Q: The target is the phage gp6-like head-tail connector protein from Streptomycetaceae: MFVTVDDVVARLGRPVADDAERARILAYIEDATALVLDWCQTDFQQHQAETFELLVEGGQVDIPPRYLPGLSVASVALDGRPLSVDEWRVLGRTLYLRRGPVTGLVTLIASWGRPSVPPVIRQVIASEVIRWLAVSPGTVLEKTGELEVQYAPAANFAGLSLAAKDSLKRYRKRATTIALHRTRTVRPGGEEVTWPCSTTT

The starting minibinder is: MSKLEKFRKYLIENLDLLDGDVLLGQDYGITIFDLLIGDRPFRFDIEDEDLDDYDLDDEDDKEKLYQLFLKAYNEDINQ

Structure prediction before any mutation:
Amino acid sequence: MFVTVDDVVARLGRPVADDAERARILAYIEDATALVLDWCQTDFQQHQAETFELLVEGGQVDIPPRYLPGLSVASVALDGRPLSVDEWRVLGRTLYLRRGPVTGLVTLIASWGRPSVPPVIRQVIASEVIRWLAVSPGTVLEKTGELEVQYAPAANFAGLSLAAKDSLKRYRKRATTIALHRTRTVRPGGEEVTWPCSTTT
Amino acid sequence: MSKLEKFRKYLIENLDLLDGDVLLGQDYGITIFDLLIGDRPFRFDIEDEDLDDYDLDDEDDKEKLYQLFLKAYNEDINQ
């Protein structure tokens, strides 16, 4: 959990009223955290020696962007058979297999991620929780001496604010690609016969 | 041209590489340079928060970042 109840209370500027409010703050932290992680499509964690699978076609596969930051591949297996280190190569975002245009399921044991959660992630979660506390679920402030019970608008409670989304913009998958010459990168060494770069004969 | 694209080209020029030998990506708050140097892959990752401390239009900051890259690369090849 990136944010504690105490983190929220420190920003709230008042003590927690009772155990029920403490429980509501905790539930809002869990909800806001889930929304932030879903919006960013990353867990902001360090992953150490974890396993994932990719389908290789034509002797190569692009590694999904979520694995790329900090990626270190420890081992690769093709259809359950461990490959030696000279049978595979990661270059840029692509895993290459030496054996030419094979199709199969590769299993990677790899580490990826980042060393720490960015402080802005904690700030956004706490700010969203405080915003939700200001608009009680299913209750709207009385007006003009009339008691009117309304539910908070679904849009206000169901998602992240625009301010939160702007703050999180850099922490999402971004389609920034400057050079796309994978074949040239594989090609220039003149070892084409050992590293596949095409599915055609 | 973005400041990061200028730095990518600076790497290409200083390391005498081809344009396709250095890939630039930004994912999940991390800037990634994937390089092929003498057929050896090398990945240089920087958290965007740390990168914010560099003004890449300033020659001194650009050189500082390049020296950080060189330090990481030299440690990689000397393992």

A: All the structures and binding changes here are computed predictions, not measurements.

Q: Binder Leu24, in strand 1, grazes target Thr176, Thr177 and Ile178. Would the L24Y mutant bind more weakly than the start, or more strongly?

A: More strongly, most likely, and it becomes the current lead. Tyr24 only brushes target Arg93, but binder Asp34 gains a salt bridge to that arginine, so the benefit may be indirect.

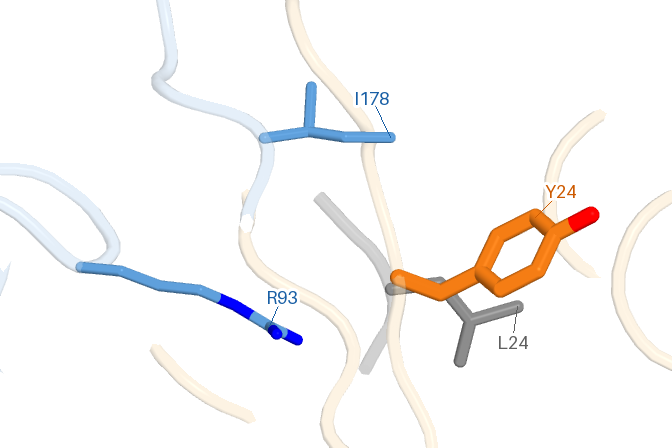
L24Y, with the old side chain gray, the new one orange, and target Arg93 and Ile178 blue. In every panel, a dashed line is a polar contact in that particular model; the text follows the consensus of the predictions, so the two can differ.

Q: Is Y24R, replacing that tyrosine beside target Arg93, tolerated without loss of affinity?

A: No, predicted affinity falls sharply. No reliable binding pose emerges, so repulsion between the arginines is only a possible explanation.

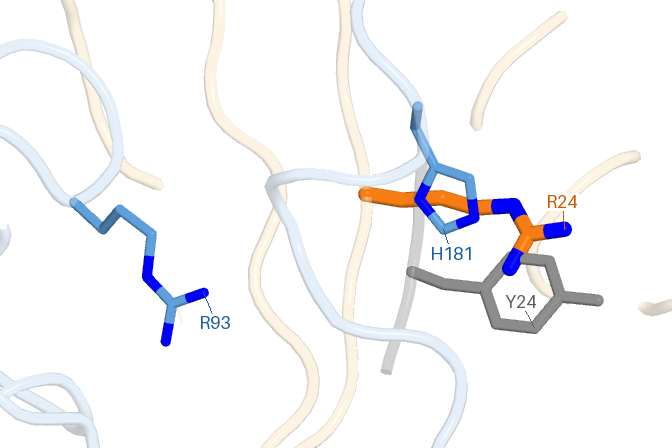
Y24R with target Arg93 and His181.

Q: Binder Leu23, in strand 1, rests against target Ile178 and Leu180, while binder Asp34, in strand 2, meets target Gly92 and pairs with Arg93. If L23K+D34E were the only difference from the current lead, would binding remain the same?

A: No, it is expected to decrease. The binder shifts, Lys23 skims target Ile178 and Ala179, and Glu34 meets target Leu180. Lost hydrophobic packing or the lost salt bridge could be responsible.

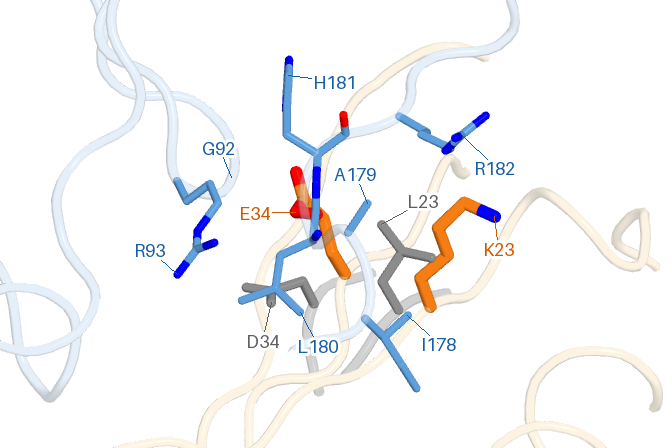
L23K+D34E with target Gly92, Arg93, Ile178 and Leu180.

Q: The binder's loop residue Tyr28 lies against target Thr42, Pro65, Arg66, Arg172 and Lys173, with backbone hydrogen bonds to Arg114 and Arg172. Is binding lost with Y28L?

A: Yes, predicted binding declines steeply, and the mutant cannot be placed with confidence. Leucine probably cannot cover the same surface as the aromatic ring.

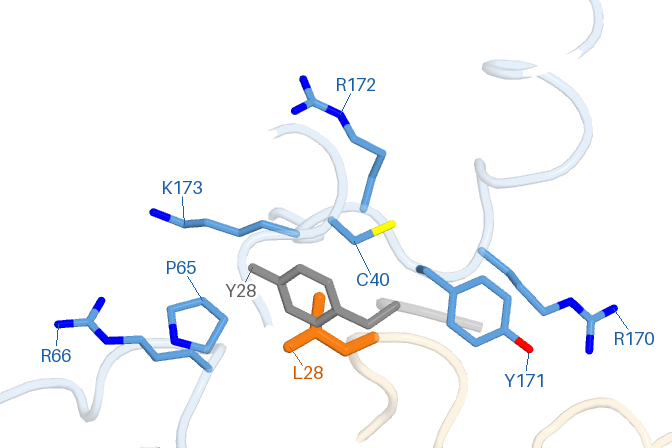
Y28L with target Pro65, Arg66, Arg172 and Lys173.

Q: Binder Asp48, in helix 2, touches target Arg170 and forms a salt bridge with Arg174. Briefly: D48Q and binding?

A: Greatly impairs it in the prediction, leaving no dependable pose. The negative charge likely matters beside these arginines.

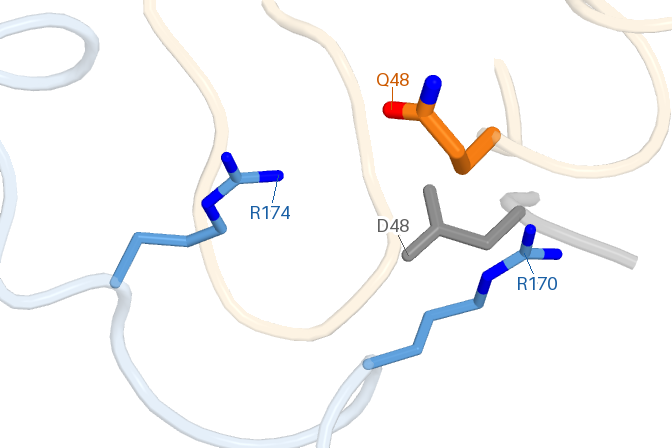
D48Q with target Arg170 and Arg174.

Q: Binder Arg43, in strand 3, hydrogen-bonds to the target backbone at Leu71 and Gly92. Would R43Y make binding weaker or stronger?

A: Much weaker, most likely, with no convincing complex. Tyrosine presumably cannot reproduce arginine's flexible reach and hydrogen bonding.

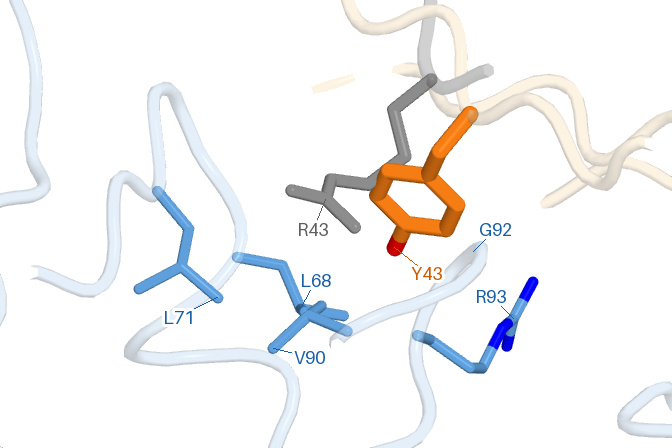
R43Y with target Leu68, Leu71 and Gly92.

Q: Binder Asp27, in strand 1, contacts target Pro65 and Lys173 and hydrogen-bonds to the backbone of Arg174. Is D27Y tolerated without loss of affinity?

A: Yes, and predicted affinity even improves greatly, making this the current lead. In a shifted pose, Tyr27 lies against target Pro65, Leu68, Pro69 and Arg174 and hydrogen-bonds to Thr176. Covering this largely nonpolar patch seems to outweigh the salt bridges that binder Asp34 and Asp48 lose.

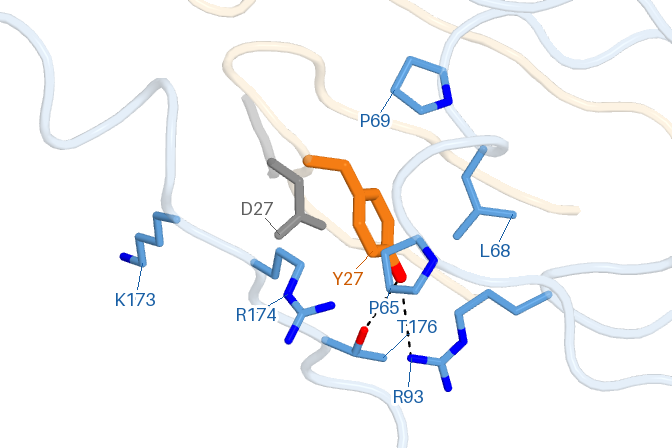
D27Y with target Pro65, Leu68, Pro69, Arg174 and Thr176.

Q: Binder Leu18, in a loop, has no lasting target contact, and Asp45, in strand 3, hydrogen-bonds to the backbone of target Gly70. With only L18E+D45E added, would binding remain the same?

A: No, it is predicted to increase, and both mutations join the current lead. Glu18 still makes no steady contact, while Glu45 keeps the hydrogen bond and reaches target Pro69. Binder Asp39 also gains a salt bridge to target Arg89 and a hydrogen bond to Ser198. The longer side chain at 45 may help, but neither mutation can be credited alone.

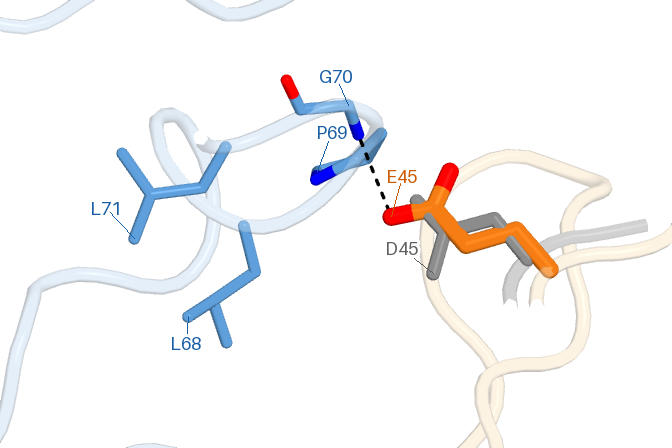
D45E with target Pro69 and Gly70.

Q: Binder Glu49, in helix 2, only skims target Arg170 and Tyr171. Is binding lost with E49F?

A: No, it is predicted to be roughly preserved, and the current lead stands. Phe49 just brushes target Arg170, suggesting a peripheral position.

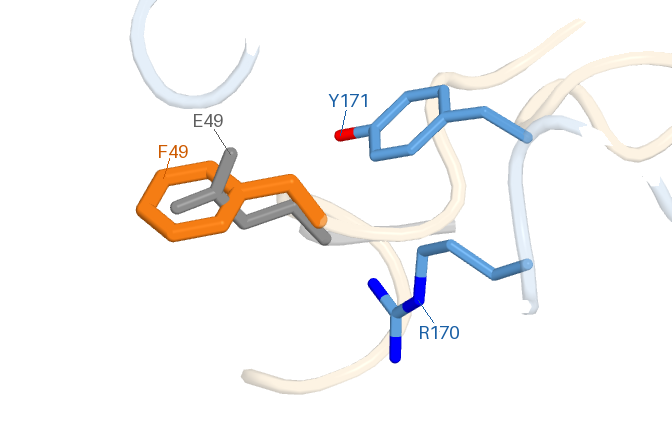
E49F with target Arg170 and Tyr171.

Q: Binder Tyr27 covers the target's Pro65, Leu68 and Pro69 patch and reaches Arg174 and Thr176. Briefly: Y27E and binding?

A: Impairs it, as modelled. Glu27 keeps only target Leu68 and Pro69. With both acidic residues trailing tyrosine, the patch appears to prefer a broad, uncharged ring.

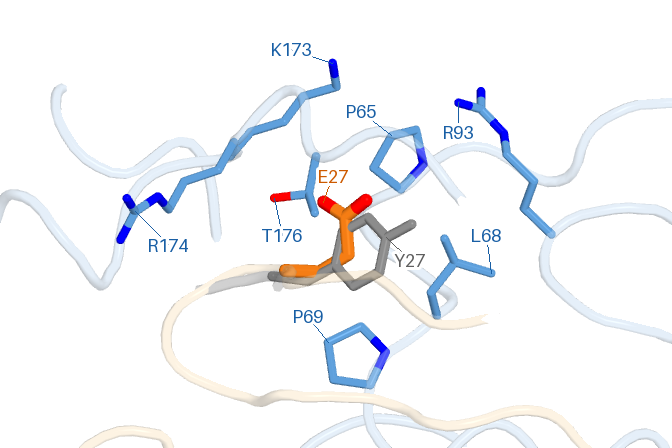
Y27E with target Pro65, Leu68, Pro69 and Thr176.

Q: Binder Tyr28 now touches target Thr42, Pro65, Arg66, Pro69 and Arg174. Would Y28L make this lead's binding weaker or stronger?

A: Weaker, most likely, though less drastically than before. Leu28 retains the backbone hydrogen bond to target Arg114 but loses Pro65 and Arg174, again suggesting that the ring's breadth matters.

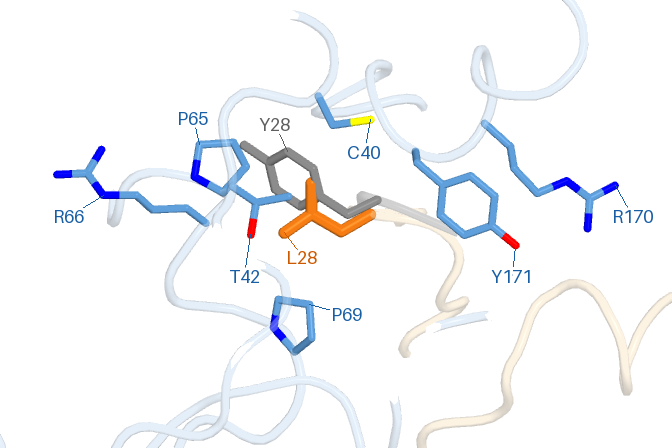
Y28L with target Thr42, Pro65, Arg66 and Pro69.

Q: In binder strand 2, Asp34 sits against target Gly92, and Leu35 grazes target Leu91. Is D34I+L35K tolerated without loss of affinity?

A: No, much of the predicted affinity is lost. Without a trustworthy pose, contacts cannot explain the drop or assign it to either mutation.

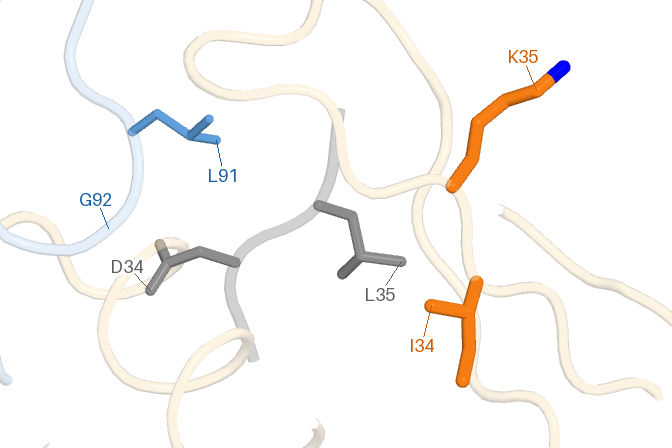
D34I+L35K overlaid on the current lead's pose, with target Leu91 and Gly92.

Q: The binder's loop residue Asp21 brushes target His181, and its Leu36, in strand 2, rests on target Cys197. If D21H+L36Q were the only difference, would binding remain the same?

A: No, it is expected to decrease. His21 now meets target Cys197, while Gln36 only skims target Arg89 and Leu91. Binder Asp39 loses its bonds to target Arg89 and Ser198, a plausible cause that could stem from either mutation.

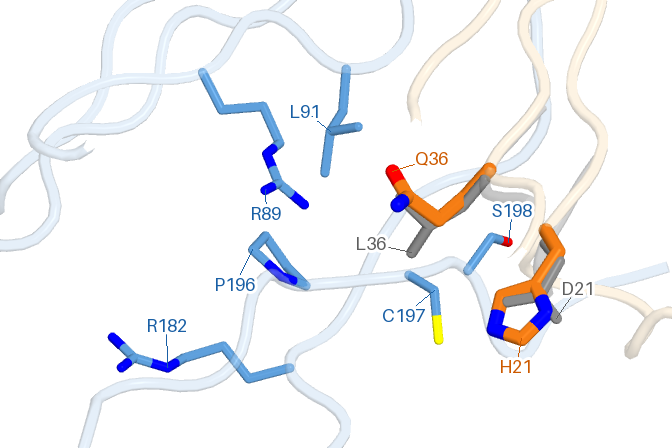
D21H+L36Q with target Arg89, Leu91, Cys197 and Ser198.

Q: Binder Ile30, in strand 2, leans on target Arg114. Is binding lost with I30T?

A: No, modelled binding is about preserved, and the current lead keeps isoleucine. Thr30 touches target Pro69 and hydrogen-bonds to Arg114, perhaps an even trade.

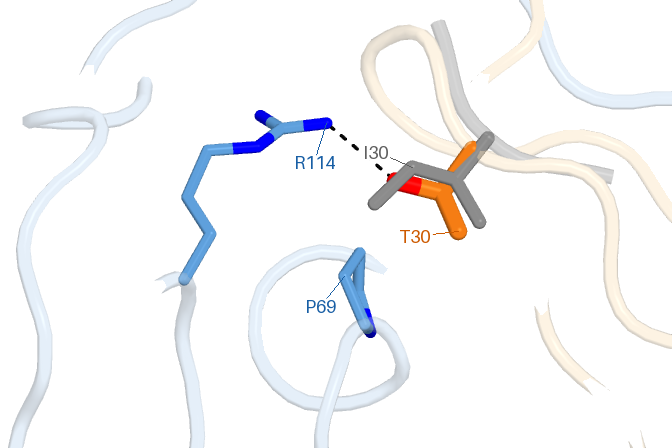
I30T with target Pro69 and Arg114.

Q: Binder Ile32, on the same strand, contacts target Leu68. Briefly: I32T and binding?

A: Essentially no predicted effect, so the current lead stays. Thr32 makes no persistent target contact, which suggests that the isoleucine's packing contributes little.

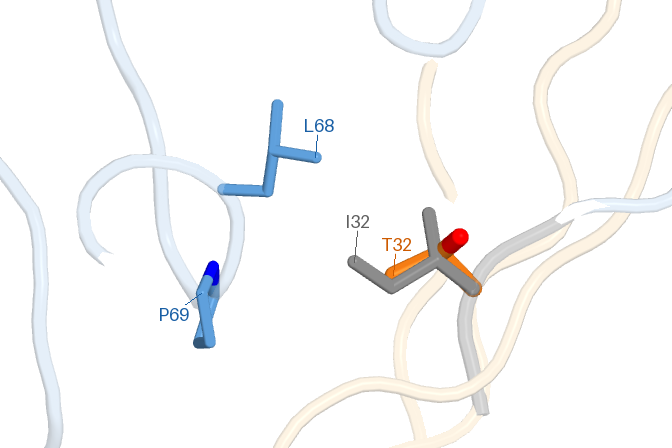
I32T with target Leu68 and Pro69.

Q: Binder Pro41, in strand 3, sits against target Arg89. Would P41L make binding weaker or stronger?

A: Probably neither; the predictions are roughly equal, and proline stays. Leu41 touches target Arg89 and Leu91, but binder Glu45 loses target Pro69, possibly offsetting the added contact.

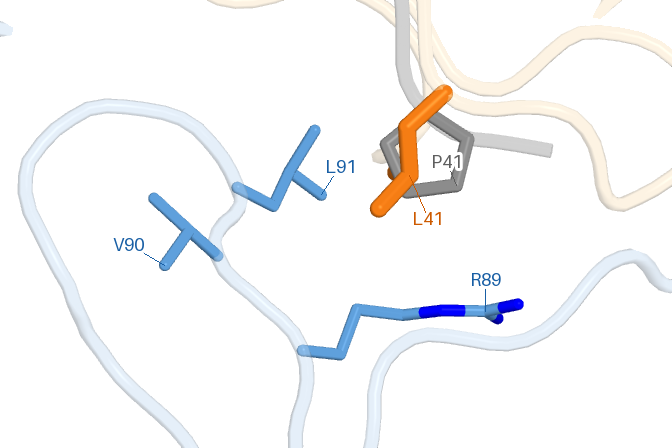
P41L with target Arg89, Val90 and Leu91.

Q: Which design comes out best overall?

A: The L18E+L24Y+D27Y+D45E mutant, predicted to bind far better than the start and with a confidently modelled interface: MSKLEKFRKYLIENLDLEDGDVLYGQYYGITIFDLLIGDRPFRFEIEDEDLDDYDLDDEDDKEKLYQLFLKAYNEDINQ

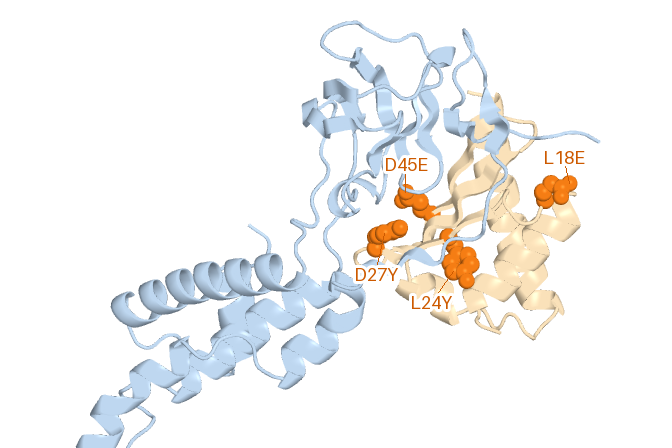
The final complex, with the target pale blue, the binder pale orange, and the L18E+L24Y+D27Y+D45E side chains as orange spheres.

Q: What does this target want from a binder?

A: The predictions favor tyrosines at binder positions 27 and 28, covering the target surface around Pro65 and Pro69. They also favor tyrosine at 24, arginine at 43 to hydrogen-bond with the target backbone, and an acidic residue at 48 near target Arg170. Paired mutations give less direct support to binder Glu18, Glu45, Asp34 and the leucines at 23, 35 and 36. Binder positions 30 and 32 tolerate threonine, 41 leucine and 49 phenylalanine.

The predictions argue against an acid at binder position 27, leucine at 28, arginine at 24, tyrosine at 43 and glutamine at 48. Although this site is rich in arginines, its nonpolar patch appears better served by aromatic rings than by negative charge.